A nanobody against a Terrabacteria thioredoxin-like fold protein

The surface this nanobody covers is a beta strand and the helices on either side of it, a mix of aliphatic side chains and polar, often acidic ones. It belongs to a thioredoxin-like fold domain-containing protein from the Terrabacteria group.

Target sequence: MTETAAPVFALLTQDDCPQCTRLKRMLEQPLRGRFTDQIQVVHRQEHPGAFSELTAQHGIRSTPALLHLASGRLLTETGSLGEVSAFLNSAVSAS

Starting nanobody: EVQLVESGGGLVQPGRSLTLSCAASGFTIYFNEMGWYRQAPGKQRELVAAIDGSVTRYADSVKGRFTISRDNAKNSIYLQMNSLRPEDTALYYCARHIILILGKSIRVWGQGTQVTVSS

Folding the sequences together gives this model.
Amino acid sequence: MTETAAPVFALLTQDDCPQCTRLKRMLEQPLRGRFTDQIQVVHRQEHPGAFSELTAQHGIRSTPALLHLASGRLLTETGSLGEVSAFLNSAVSAS
Amino acid sequence: EVQLVESGGGLVQPGRSLTLSCAASGFTIYFNEMGWYRQAPGKQRELVAAIDGSVTRYADSVKGRFTISRDNAKNSIYLQMNSLRPEDTALYYCARHIILILGKSIRVWGQGTQVTVSS
Repeated sequence: MTETAAPVFALLTQDDCPQCTRLKRMLEQPLRGRFTDQIQVVHRQEHPGAFSELTAQHGIRSTPALLHLASGRLLTETGSLGEVSAFLNSAVSAS
Repeated sequence: EVQLVESGGGLVQPGRSLTLSCAASGFTIYFNEMGWYRQAPGKQRELVAAIDGSVTRYADSVKGRFTISRDNAKNSIYLQMNSLRPEDTALYYCARHIILILGKSIRVWGQGTQVTVSS
């Protein structure tokens, strides 16, 4: 699927992170998987180099974190469906 | 659009060196796992080297002879191949590895560049 190979967001995660699991469920179920092809996962244990560089570059101190790659906008308080939805929708414009 | 374009392949004698290049466009390689793979006739495509941030890893058969590197300013990765052997003969592919939120893993491939090591 080469046509969908440019995700707009990164989701930073790590092992032993219940909030990461909760956010993934939120993205799958109430958001109906609408953003799944737009979000690249950077998991600390799978990709420690990329994780370290992104966290250093963007001042990320906790997981989960949603990052809009082009702007550097960051969402770290991910417990609210409304806030997550607003964050993702505000960055996924048709332009 | 996302593109990976390999170059630098050719015909060389054993013991010589080659440098492969892979230029990426349509995405920033900075936080992606990027890699070189190769496929020899009659064999499966195999990982040669991968780079993830500053962390590198290599297939056992190339350790000490090959070096992967990244130039973020040129949005490119390289494979320095030293002490080439006939068994290194293969079509070499650049690849981008993407993990999406549903656990789906996608590799995006370039067209490949042929390396032939022949006495």

Residues are numbered sequentially along each chain, not by an antibody scheme. Each candidate adds mutations to the reference, the best design so far, and is compared with it. All structures and binding outcomes here are computed predictions, with no experimental measurements behind them.

Candidate 1. L100G removes a CDR3 side chain that rests against target D37. The variant's affinity is estimated to be lower than that of the reference, and the mutation is dropped. No reliable bound arrangement emerges. Glycine probably costs both the side-chain contact and some stiffness in the loop.

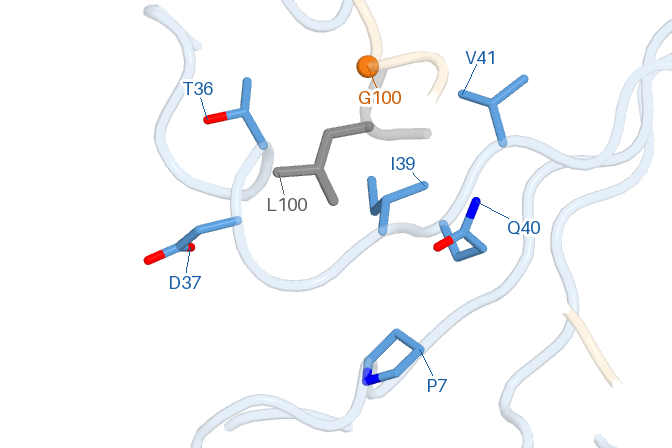
L100G near target T36, D37 and I39, with the old side chain in gray, the new one in orange and target residues in blue. Each close-up shows one of several predicted models, with close polar atoms joined by dashes; some don't hold up in repeat predictions, and the text doesn't count them.

Candidate 2. Y30R/D52L changes a CDR1 tyrosine that touches target E53 and hydrogen-bonds to Q57, and a CDR2 aspartate that touches target H47 and hydrogen-bonds to the A50 backbone. The binder carrying this pair is predicted to underperform the reference. Its placement is uncertain. Leucine cannot make the aspartate's hydrogen bond, which may contribute.

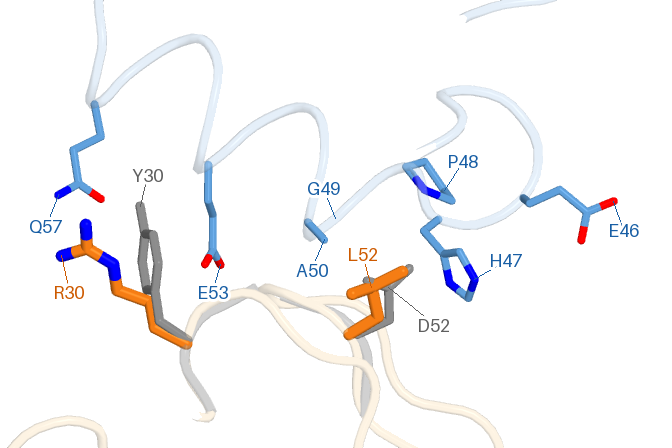
Y30R/D52L overlaid on the earlier design's pose, near target H47, A50, E53 and Q57.

Candidate 3. I99D/I101N makes two CDR3 residues polar. Binder I99 pairs its backbone with that of target V41, while I101 sits among target L11, K24, L27, T36, I39 and V41. With both introduced, the nanobody is expected to become a weaker binder. The complex cannot be modelled with confidence, plausibly because polar groups gain little by leaving water for this largely hydrophobic patch.

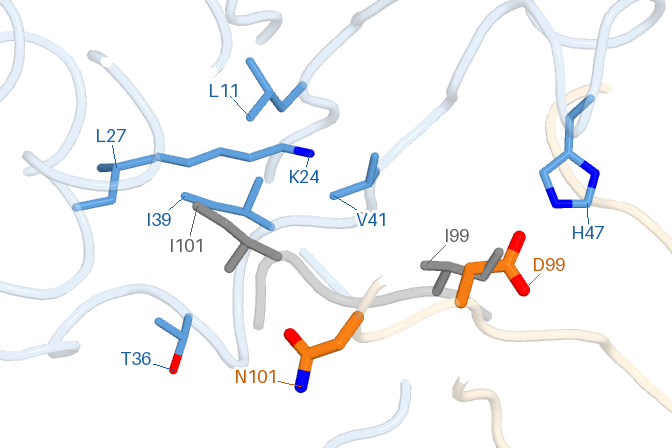
I99D/I101N overlaid on the earlier design's pose, near target L11, L27, I39 and V41.

Candidate 4. I99L/I101L puts leucine at the same two positions, beside the target strand and in the hydrophobic patch. Affinity is estimated to be higher than that of the reference, and this becomes the new reference. Binder L99 keeps the backbone bond and adds packing against target V41. Binder L101 touches target L27, T36, I39 and V41, and framework V2 loses target A5. Leucine's shape may fit better, though neither mutation is tested alone.

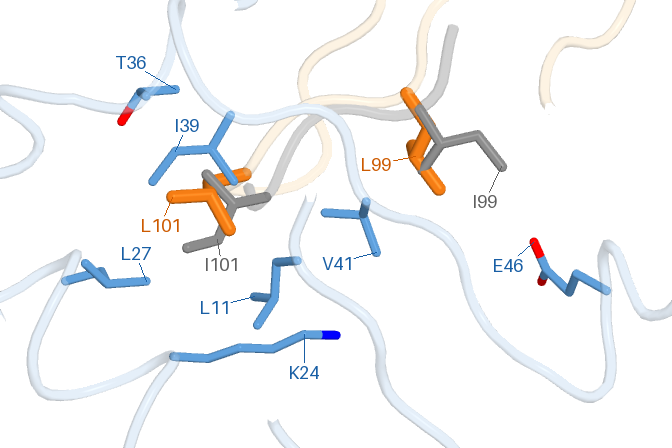
I99L/I101L with target L27, T36, I39 and V41.

Candidate 5. Y30H/L101S/L102R replaces the tyrosine now against target E53, L54 and Q57, the leucine in the hydrophobic patch, and its neighbour against target E28 and T36. This binder is predicted to fall far short of the reference. It has no dependable pose. Losing two adjacent nonpolar CDR3 side chains is a likely cause, but the histidine may also matter.

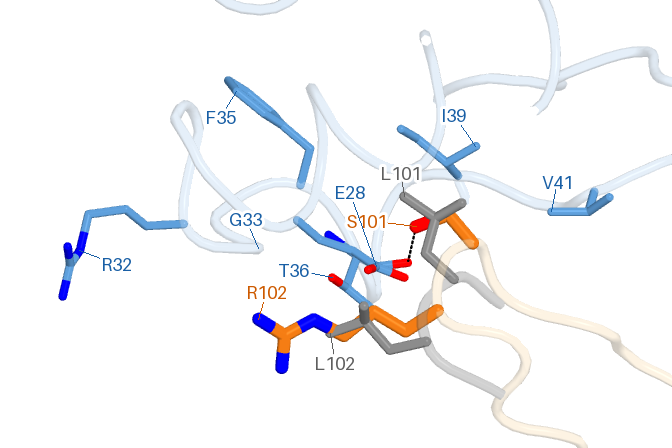
L101S and L102R near target E28, T36, I39 and V41.

Candidate 6. N32A/I98H alters two neighbours of target Q40: CDR1 N32 hydrogen-bonds to it, and CDR3 I98 lies against it and target P7. Once the pair is introduced, the modelled binder becomes much weaker. Its position on the target is unresolved. The missing amide, the polar ring in place of isoleucine, or both could be responsible.

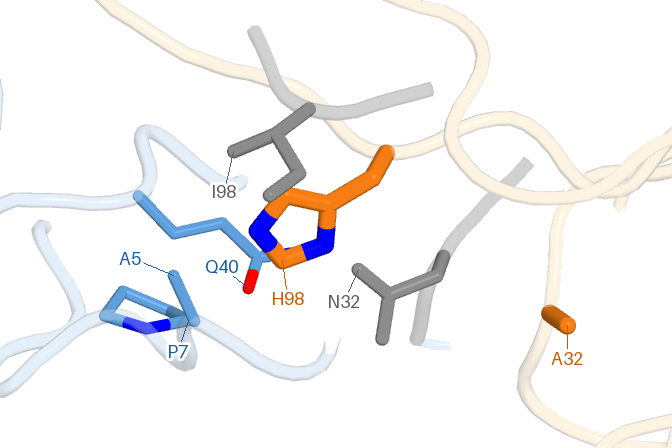
N32A/I98H with target A5, P7 and Q40.

Candidate 7. R96L/L100Q changes a CDR3 arginine that grazes target A5, P7 and Q40, and the leucine on target D37. The variant's estimated affinity is below that of the reference. Binder L96 makes no lasting contact, and Q100 only brushes target T36, D37, I39 and V41. The nanobody's N-terminus gains a backbone bond to target T4 but brings its own E1 near target E3. Looser packing and charge repulsion may outweigh that bond.

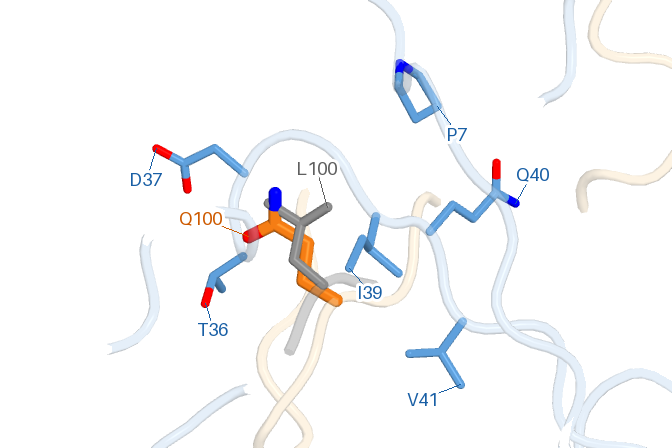
L100Q with target T36, D37, I39 and V41.

Candidate 8. N32Q lengthens the CDR1 side chain that hydrogen-bonds to target Q40. The binder carrying it is predicted to roughly match the reference, which keeps N32. Glutamine makes the same bond, suggesting that an amide matters more here than its exact reach.

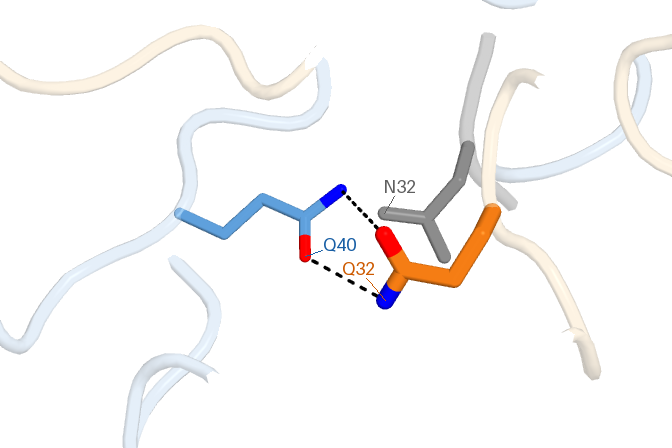
N32Q with target Q40.

Candidate 9. Y30H/D52I/L100N changes all three loops, at their contacts with the target's E53 helix, H47 and D37 respectively. With these mutations, the nanobody is expected to bind far more weakly. No trustworthy complex is obtained, so the loss cannot be traced to a particular contact.

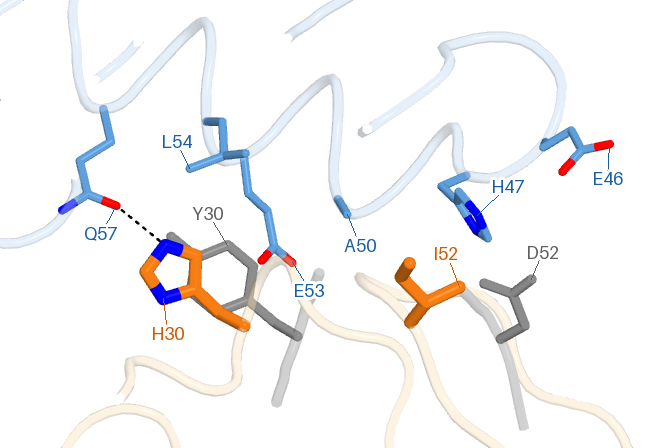
Y30H and D52I near target H47, A50, E53, L54 and Q57.

Candidate 10. Y30F/L101I removes the hydroxyl from the tyrosine bonded to target Q57 and returns isoleucine to the hydrophobic patch. Affinity is estimated to be lower than the reference's. Binder F30 lies against target E53, L54 and Q57 without the hydrogen bond, I101 keeps the leucine's partners, and binder F31 loses target Q40. Either the lost interactions or isoleucine's different branching could account for the decline.

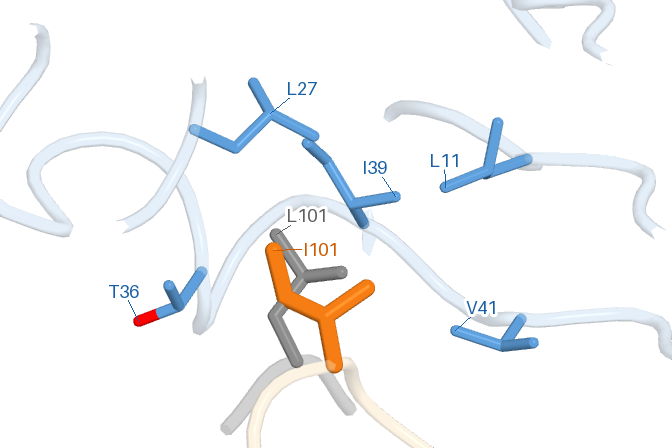
L101I with target L11, L27, T36, I39 and V41.

Candidate 11. Y30H/D52L replaces the tyrosine on target E53, L54 and Q57 and the aspartate on target H47. This binder is predicted to underperform the reference by a wide margin. Its contacts cannot be assigned reliably. As in candidate 9, a smaller ring at 30 combined with an aliphatic residue at 52 seems to suit this surface poorly.

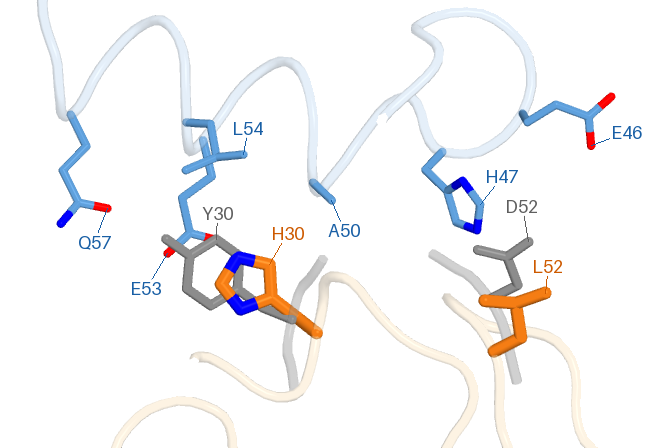
Y30H/D52L near target H47, E53, L54 and Q57.

Candidate 12. H97R mutates a CDR3 residue with no persistent target contact. Once it is introduced, predicted binding becomes weaker. The arginine makes only glancing contact with target H47, which does not explain the result.

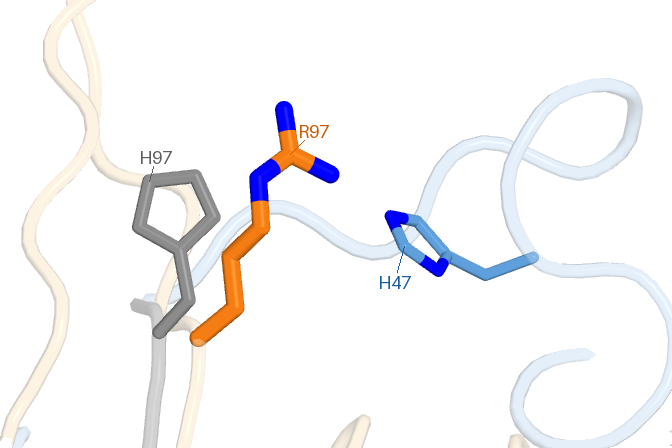
H97R with target H47.

Candidate 13. D52Y/L101I changes the aspartate beside target H47 and the leucine in the hydrophobic patch. The variant's affinity is estimated to fall below the reference's. It cannot be placed with confidence. Because candidate 10 retains a pose with L101I, the bulky tyrosine is the likelier source of that uncertainty.

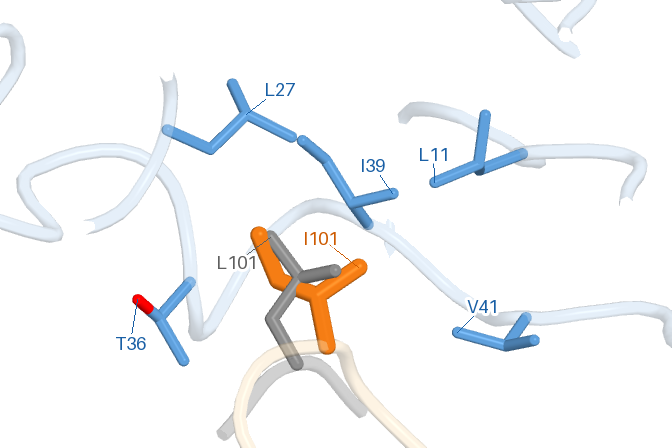
L101I near target L11, L27, T36, I39 and V41.

Candidate 14. Y30R/F31Y/L102T replaces the tyrosine on the target's E53 helix, the CDR1 phenylalanine against target Q40, A50, L54 and L69, and the leucine on target E28 and T36. This binder is predicted to be about level with the reference and is not kept. Binder R30 forms a salt bridge with target E53, while Y31 touches target E53 and L54 and makes a backbone hydrogen bond with Q40. Binder E33 gains a bond to target H47, and binder L99 reaches target E46. These gains may be offset because T102 disengages, I98 leaves target Q40, and binder K104 loses a salt bridge to target D37.

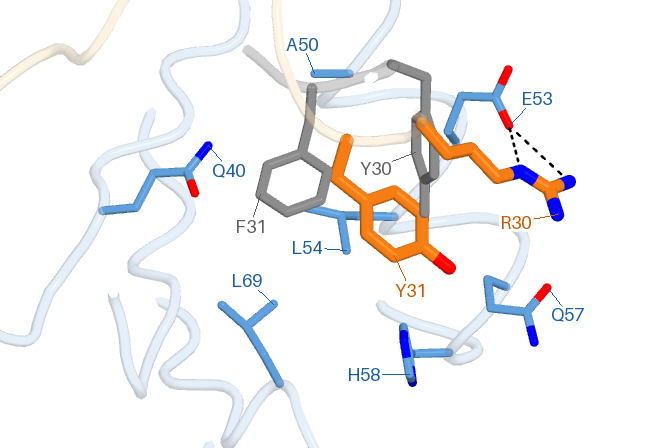
Y30R and F31Y with target Q40, E53, L54 and Q57.

Candidate 15. Y30N/L102Y shrinks the residue on target E53, L54 and Q57 and enlarges the one on target E28 and T36. The modelled binder becomes neither appreciably tighter nor weaker, and the reference stands. Binder Y102 lies against target K24, E28 and T36 and hydrogen-bonds to the K24 and E28 backbones, and binder L99 gains target E46. However, N30 only skims its helix and the binder's K104 salt bridge is lost, so the effects may cancel.

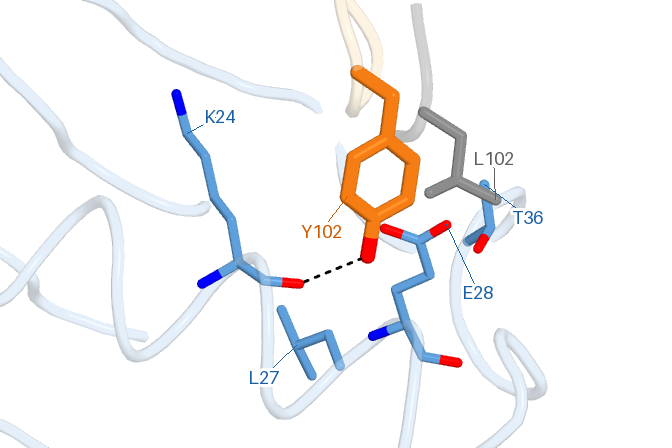
L102Y with target K24, L27, E28 and T36.

Candidate 16. F31Y alone adds a hydroxyl to the ring against target Q40, A50, L54 and L69. Affinity is estimated to exceed that of the reference, and the mutation is carried forward. Binder Y31 stays against target Q40, L54 and L69 and adds a backbone hydrogen bond with Q40. Binder Y30 switches its hydrogen bond from target Q57 to H58. The benefit may come from a small resettling of CDR1.

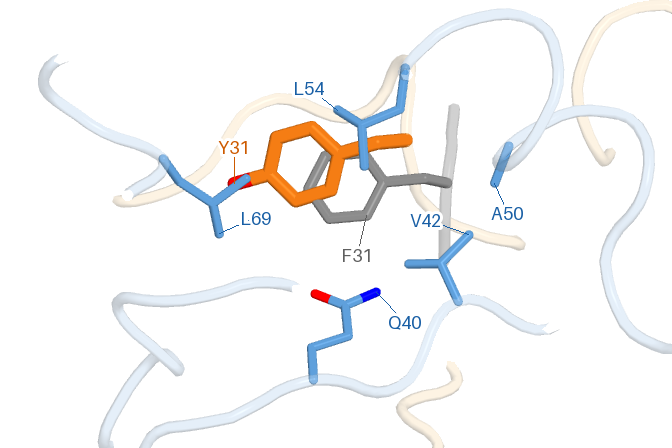
F31Y with target Q40, V42, A50, L54 and L69.

Candidate 17. Y30R/S54K replaces the tyrosine that touches target E53, L54 and Q57 and bonds to H58, along with a CDR2 serine that has no stable contact. The binder carrying both is predicted to outperform the reference and takes its place. Binder R30 rests on target E53, while K54 finds no steady partner. Binder Y31 gains target E53 and loses Q40 and L69. Added positive charge may complement this acidic surface, but the two contributions cannot be separated.

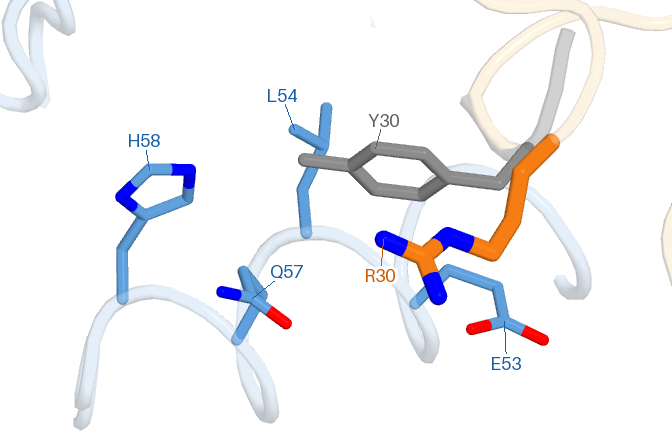
Y30R with target E53, L54, Q57 and H58.

Candidate 18. I29A/V55I/L99V changes a CDR1 and a CDR2 residue, neither in regular contact with the target, and the leucine that bonds to and leans on target V41. With all three introduced, the nanobody is expected to bind more tightly, and it becomes the reference. Binder I55 reaches target P48, V99 keeps only the backbone bond, and A29 still has no settled contact. Binder L101 loses target I39 and V41, and framework R70 loses its salt bridge to target E53. The P48 contact and valine's preference for strands may help, though the contacts alone do not explain the gain.

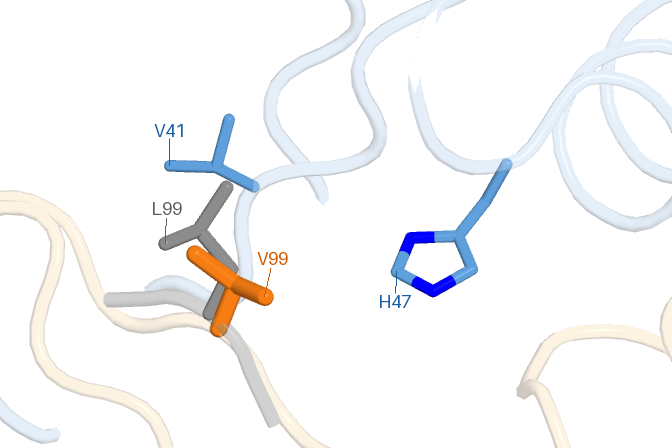
L99V with target V41 and H47.

The best design overall is candidate 18, which carries I29A/Y30R/F31Y/S54K/V55I/I99V/I101L relative to the start. It is predicted to bind far better than the starting nanobody, and its interface is modelled with confidence.

Final sequence: EVQLVESGGGLVQPGRSLTLSCAASGFTARYNEMGWYRQAPGKQRELVAAIDGKITRYADSVKGRFTISRDNAKNSIYLQMNSLRPEDTALYYCARHIVLLLGKSIRVWGQGTQVTVSS

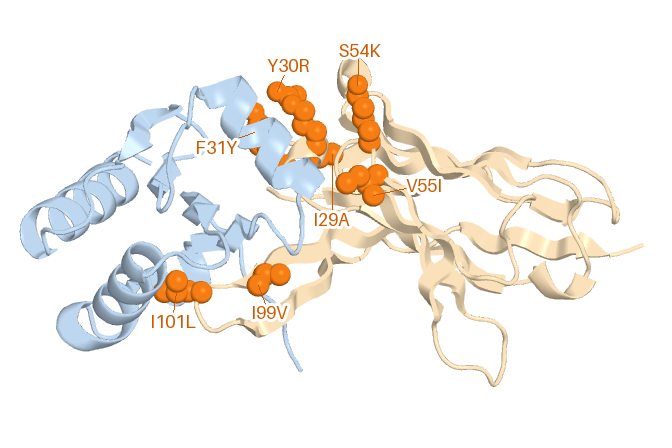
The final complex, with the target in pale blue, the binder in pale orange and side chains that differ from the start as orange spheres.

The predictions favor a CDR3 that pairs with the target strand and keeps a run of nonpolar side chains. Binder position 99 bonds to target V41 through its backbone, whether it is isoleucine, leucine or valine. Around it, binder I98 covers target P7, L100 covers D37, L101 covers L27 and T36, and L102 covers E28 and T36. Tyrosine also appears to be accommodated at 102.

In CDR1, the predictions favor tyrosine at 31, the only gain isolated by a single mutation, and an amide at 32 for target Q40. Arginine at 30, adopted together with lysine at 54, ends up salt-bridged to target E53 and hydrogen-bonded to Q57. Binder E33 and D52 lie against target H47, with D52 also bonding to the backbone of target G49 and A50, and isoleucine at 55 meets target P48.

The predictions argue directly against L100G and H97R. On the evidence of combined mutations only, they also disfavor polar replacements across binder positions 98 to 101, aliphatic or aromatic residues at 52, histidine at 30 and loss of the amide at 32.